Biochemist: The target is an anti-sigma factor antagonist from Streptosporangiaceae.

Target sequence: MSWLTYACQHLPGVTVIAVGGDLDATNADRLESFIDESRQRPDDHLVFDMTEVCFLDSSGLRVLLNAYTHCVRHGGSIRLAALRPMPARMVQITRIDAHLPVHATVEEALTIVLAPPAPDNGGSVA

Starting binder: SEKEIKKKKKELKKKLREVTEQYIAFNKNGPDDEGTKEVQELFAEKMDEMMEKLNELGDLPTSEEDKEEYKRRKKEEKKKKKKKKK

The predicted pose of the binder on its target:
């Protein structure tokens, strides 16, 4: 029996969406609806916890890209975290990682998205 | 030959990147209607075709077990689409 699970957790201005199992054409529409319903505001920042995602095809990539364009339209952001080798390869060869930042861990993604904007008080751009 | 396969892989990856950029641009500027959804489906089919070809060339997924699993899932997906076409 194949399984797909998804759940969300809310932090200030951030919605963490945890997905487990196989993300493909059989469940992409349901996951997309869940993402839309999980947002508390249109400008929420999304963090996808991909720790338990074993399989990812073009249908799943489309869901991520639709979530990305929603965030861009409304002033939010989207990040992917904890990709397994196969999903990471799919994101890499399509160059989706040029638009959706990828982090090794959920903690890393949350650290960045919850951080206040860096002040211009000593930073130099190399 | 190995040269021809490497060249094919490179061309397919280039096309995948182009399709990704076209899809993003389309979604940022397009209305959300029936015509938009139809175009989105065409992009997904295009991506699937190129990914299947890359899988046949041994580039996707990263292991032999993942390659067979990818093929099995795509075959089942095609069967389900045919059943819905009544």
């Amino acid at each position: 029996m194949s399984w797909l699970t998804y759940a969300c957790q809310h932090l200030p201005g951030v919605t963490v969406i945890a997905v487990g199992g196989d993300l493909d054409a059989t469940n992409a529409d349901r996951l997309e609806s869940f993402i839309d319903e999980s947002r508390q505001r249109p400008d929420d920042h999304l963090v996808f916890d991909m720790t338990e995602v074993c399989f990812l095809d073009s249908s799943g990539l489309r869901v991520l890209l639709n979530a990305y364009t929603h965030c861009v339209r409304h002033g939010g952001s989207i990040r992917l975290a904890a990709l397994r080798p196969m999903p990471a390869r799919m994101v890499q060869i399509t160059r989706i990682d040029a638009h959706l930042p990828v982090h090794a861990t959920v903690e890393e993604a949350l650290t960045i998205v919850l951080a206040p904007p860096a002040p211009d008080n000593g930073g130099s751009v190399a | 030959s190995e040269k021809e396969i490497k060249k094919k892989k490179k061309e397919l990856k280039k096309k995948l990147r182009e399709v990704t950029e076209q899809y993003i641009a389309f979604n940022k500027n397009g209305p959300d209607d029936e015509g938009t959804k139809e175009v989105q489906e065409l992009f997904a089919e295009k991506m699937d075709e190129m990914m299947e070809k890359l899988n046949e060339l041994g580039d996707l997924p990263t292991s032999e077990e993942d390659k067979e699993e990818y093929k099995r899932r795509k075959k089942e997906e095609k069967k389900k689409k045919k059943k819905k076409k009544k």

Structural biologist: The structures and all effects on binding here come from computation, not from experiment.

Biochemist: The first mutant is D48->N, in the binder's second helix, where the aspartate hydrogen-bonds to target S58. What happens?

Structural biologist: It is predicted to bind better and becomes the parent. The asparagine only grazes S58, and binder T20 loses its hydrogen bond to the target's T94 backbone. Shedding a charge at the interface may help, but the contacts don't explain the gain.

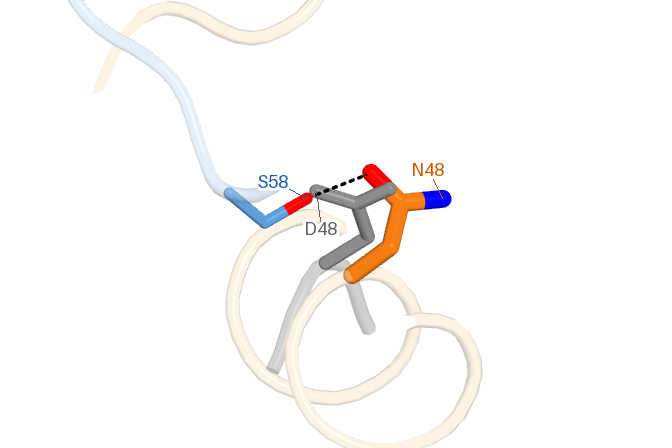
D48->N beside target S58, with the old side chain in gray, the new one in orange and target residues in blue. Dashes in these pictures mark polar contacts in a single prediction; some don't hold up in repeat predictions, and the text doesn't count them.

Biochemist: What about R17->Q, in the first helix? The arginine hydrogen-bonds to the target's I93 backbone and lies against I93, T94 and the similarly charged R95.

Structural biologist: That ranks lower than the parent. Glutamine keeps the hydrogen bond and touches T94 and R95, but no longer rests against I93. Arginine's long side chain may be worth more than any repulsion costs.

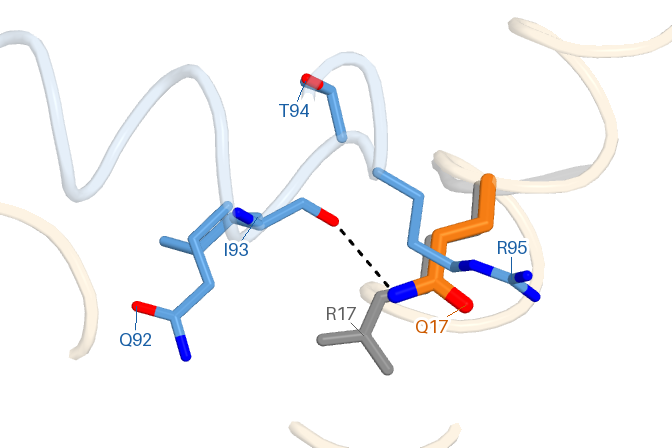
R17->Q with target Q92, I93, T94 and R95.

Biochemist: Binder M51, in the second helix, sits against target S58 and M90. How does M51->A fare?

Structural biologist: It is predicted to bind far more weakly. No reliable pose emerges, so its contacts are uncertain. Presumably a methyl group cannot fill the space that methionine occupies.

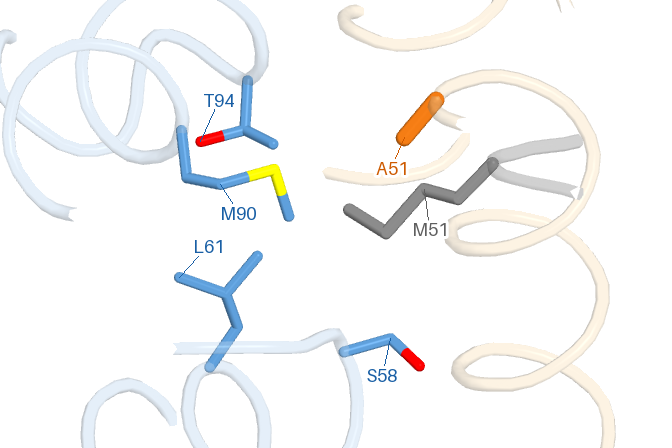
M51->A with target S58, L61, M90 and T94.

Biochemist: Back to the binder's arginine alongside target I93, T94 and R95: what does R17->N do?

Structural biologist: It is predicted to diminish binding. Asparagine touches only R95 and loses the bond to the I93 backbone, although binder T20 regains its bond to target T94. Both amides remove the like charge and both rank lower, suggesting that reach matters more here.

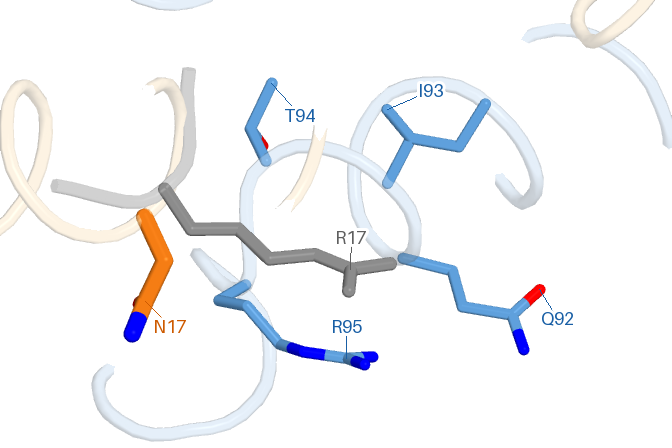
R17->N with target Q92, I93, T94 and R95.

Biochemist: Binder M47, in the second helix, just brushes target S58 and L61. And with M47->I?

Structural biologist: Expect a much weaker binder. Isoleucine settles against S58, but binder M51 loses contact with that serine, and binder L60 with target M90. A side chain branched near the backbone probably fits poorly here and unsettles the surrounding packing.

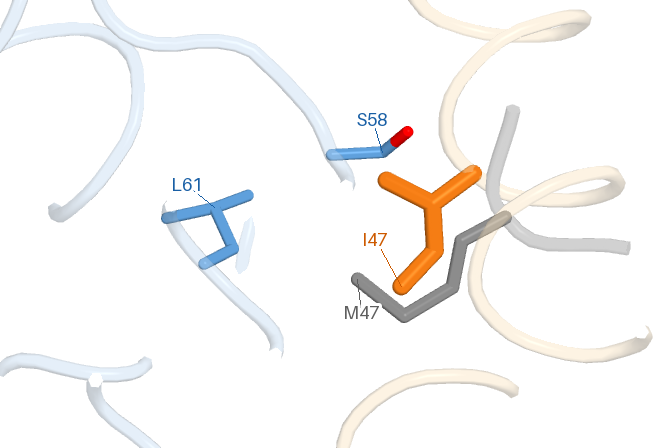
M47->I with target S58 and L61.

Biochemist: Next is N27->V, in the first helix. The asparagine hydrogen-bonds to target N66 and touches T69, while its backbone bonds to target R73.

Structural biologist: This mutant ranks far lower. Valine keeps only the T69 contact, and binder K28 comes away from target Y68. Valine's side chain cannot hydrogen-bond, so losing the polar links is the likely cause.

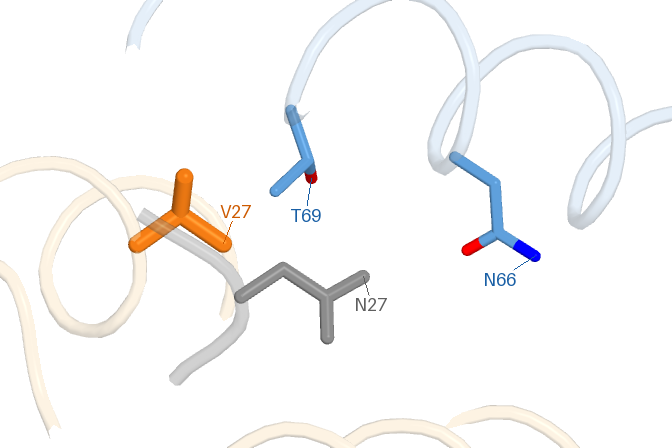
N27->V with target N66 and T69.

Biochemist: Binder E68, in the third helix, has no lasting contact with the target. What comes of E68->A?

Structural biologist: It is predicted to bind worse. Alanine makes no lasting contact either, so the interface offers no explanation.

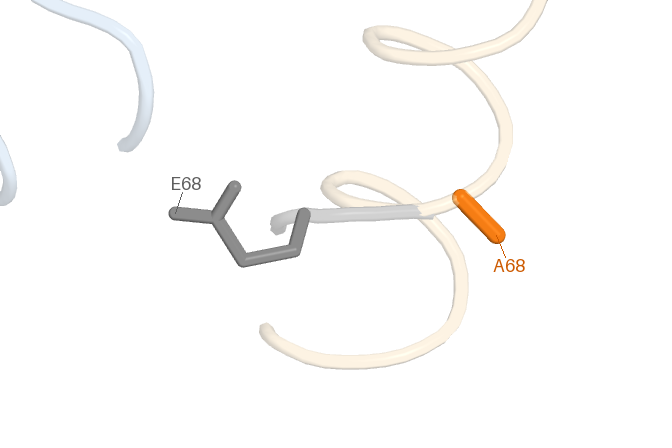
E68->A, with the old binder overlaid on the new pose and no target residue near enough to draw.

Biochemist: And reversing the charge of that same noncontacting glutamate, with E68->K?

Structural biologist: That also ranks below the parent. Lysine stays clear of the target too, so any effect is probably indirect.

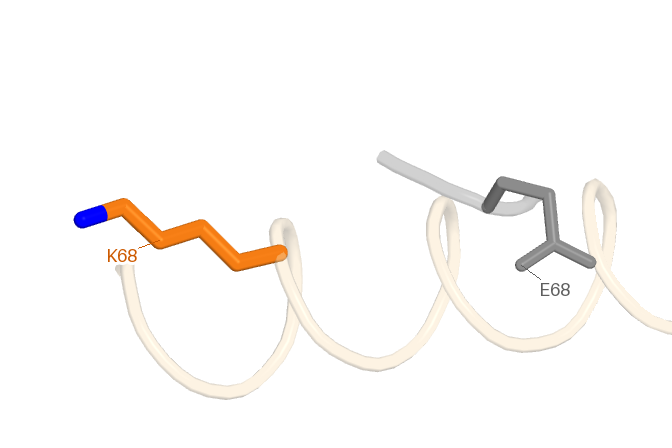
E68->K, with the old binder overlaid on the new pose and no target residue within drawing range.

Biochemist: In the binder's first helix, L16 lightly touches target I93. What does L16->F give?

Structural biologist: It is predicted to bind far worse. The ring meets target T94, but binder R17 loses both its contact with T94 and its hydrogen bond to the I93 backbone. The extra bulk seems to come at its neighbor's expense.

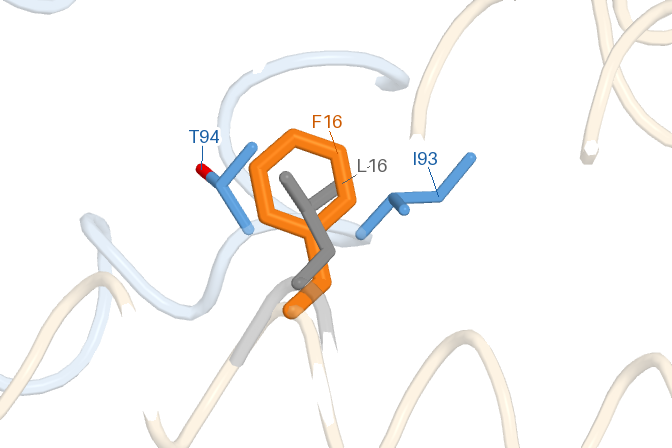
L16->F with target I93 and T94.

Biochemist: What if the binder methionine against target S58 and M90 becomes small and polar, with M51->S?

Structural biologist: That is predicted to diminish binding greatly. The pose shifts, and serine scarcely reaches either residue. Binder P61 meets target R89, but binder D59 loses its salt bridge to R89 and binder L60 leaves M90. Together with the alanine mutant, this suggests that a long hydrophobic side chain here seats the binder.

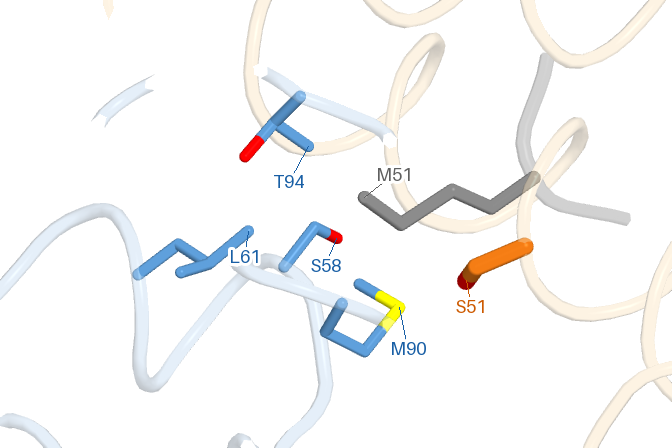
M51->S with target S58, L61, M90 and T94.

Biochemist: Binder P61, in the loop between the second and third helices, skims target F55 and M86. How about P61->E?

Structural biologist: It is expected to be a weaker binder. Glutamate holds no lasting contact, perhaps because a carboxylate is poorly suited to that hydrophobic surface.

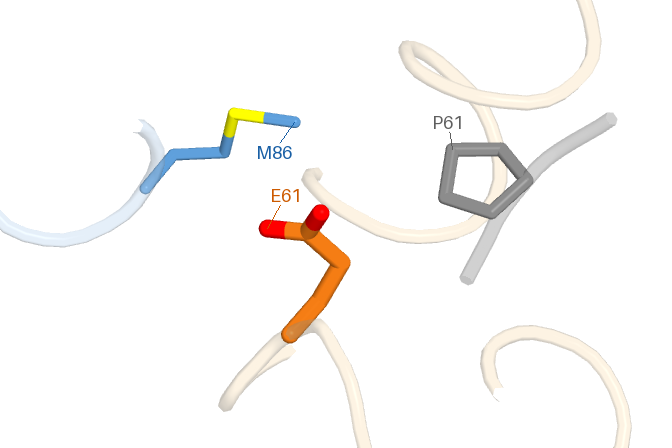
P61->E near target M86, with the old binder overlaid on the new pose.

Biochemist: Binder K71, in the third helix, has no regular partner on the target. What is the result of K71->Y?

Structural biologist: It ranks lower. Tyrosine lies against target V102 and A104, while binder L16 gains contact with target I93, and binder Y23 with target R62. These added contacts don't account for the drop.

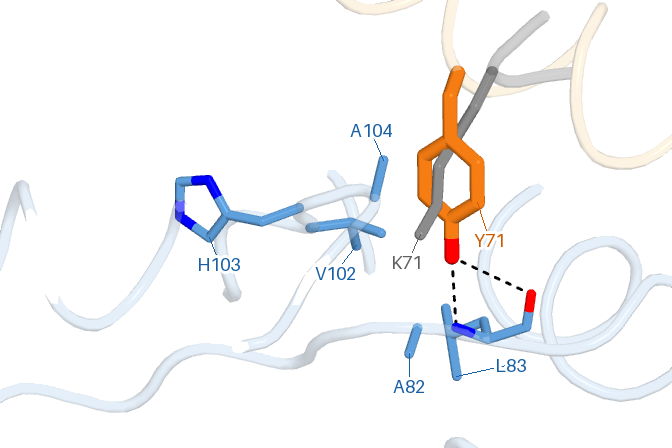
K71->Y with target A82, L83, V102, H103 and A104, and the old binder overlaid on the new pose.

Biochemist: E68->Q swaps the binder's noncontacting glutamate for its neutral amide. What then?

Structural biologist: It is predicted to bind more weakly. Glutamine stays off the target, though binder Y23 gains contact with target R62. Alanine, lysine and glutamine all remove the negative charge, which may matter to the binder's own fold or overall electrostatics.

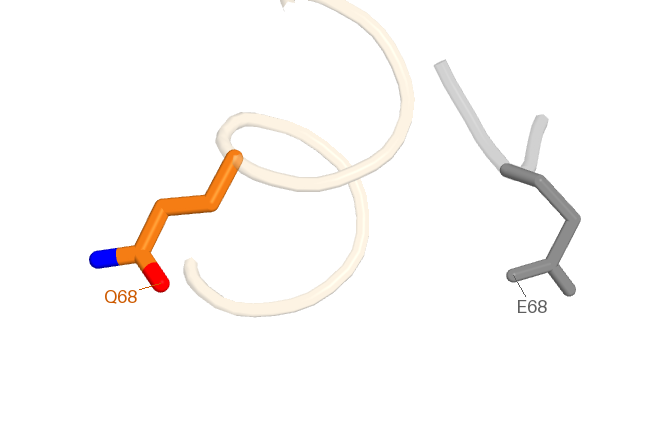
E68->Q, with the old binder overlaid on the new pose and no target residue close enough to show.

Biochemist: Returning to the binder's loop proline at the edge of target F55 and M86, what about P61->V?

Structural biologist: It is predicted to boost binding and becomes the parent, with N48 retained. Valine lightly touches target M86, R89 and M90. Binder Y23 gains contact with target R62, and binder M51 and K74 with target D57, while M51 leaves M90. A small hydrophobic side chain plausibly suits this patch better than glutamate, and replacing proline may let the loop settle differently.

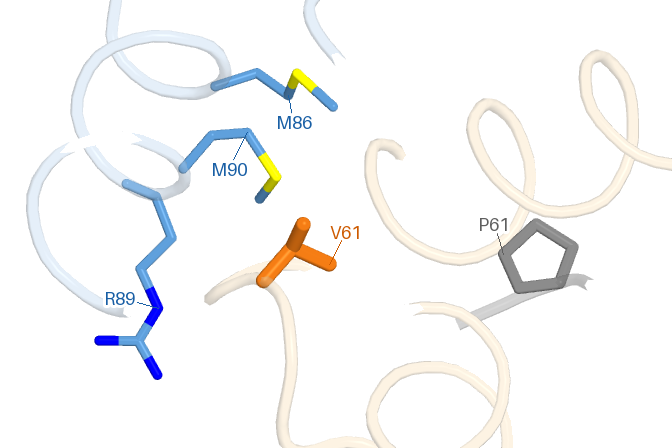
P61->V with target M86, R89 and M90, and the old binder overlaid on the new pose.

Biochemist: In the same loop, binder T62 grazes target R89. What does T62->E do?

Structural biologist: Predicted binding is about the same, so the parent stays. Glutamate forms no lasting salt bridge with R89, though binder K28 gains a hydrogen bond to target Y68. A nearby opposite charge seems to add little if it doesn't pair up.

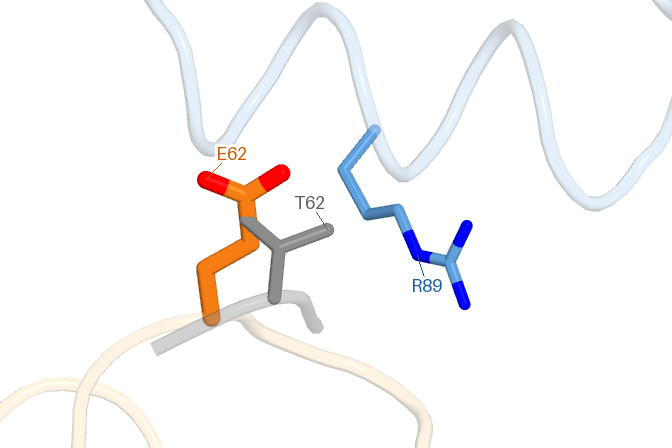
T62->E with target R89.

Biochemist: Binder R72, in the third helix, makes no persistent target contact. And R72->Y?

Structural biologist: It ranks about level with the parent, which is kept. Tyrosine finds no persistent partner either, consistent with a position outside the interface.

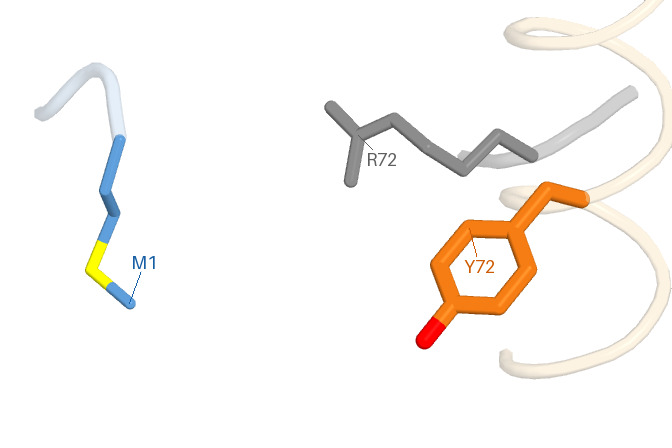
R72->Y with target M1.

Biochemist: Which design is best overall?

Structural biologist: The one carrying D48->N/P61->V, which is predicted to bind far better than the start, with a confidently modelled interface.

Final binder: SEKEIKKKKKELKKKLREVTEQYIAFNKNGPDDEGTKEVQELFAEKMNEMMEKLNELGDLVTSEEDKEEYKRRKKEEKKKKKKKKK

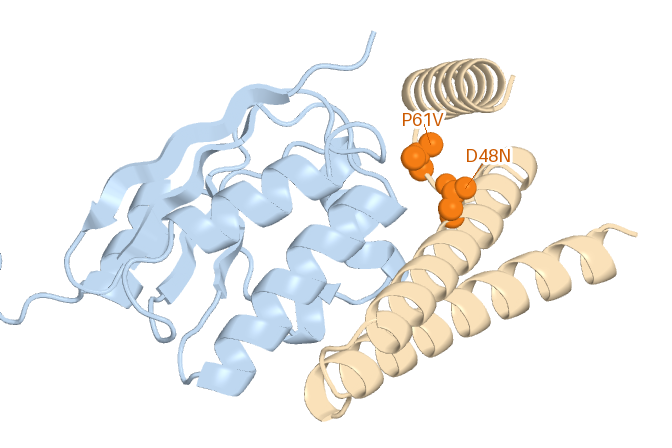
The final complex, with the target in pale blue, the binder in pale orange and side chains that differ from the start as orange spheres.

Biochemist: So what does this target want from a binder?

Structural biologist: The predictions favor long, unbranched hydrophobic side chains at binder positions 47 and 51, near target S58 and L61. In the first helix they favor asparagine at 27 to hydrogen-bond with target N66, arginine at 17 to reach along target I93 to R95, and leucine at 16. They prefer asparagine to aspartate at 48, valine at 61 beside the target's methionines, and glutamate at 68, for reasons the contacts leave unclear.

The model also places binder E21 against target H99, binder Y23 and I24 against target L65, binder L60 against target M90 and I93, and binder Y70 against target F55 and M86. Binder R73 and K74 form salt bridges with target D22 and D57, respectively. None of these positions is tested by an edit.

The predictions disfavor small side chains at binder position 51, isoleucine at 47, valine at 27, shorter amides at 17, phenylalanine at 16, glutamate at 61 and tyrosine at 71. An added contact alone is no sign of better predicted binding, especially when neighboring residues lose theirs.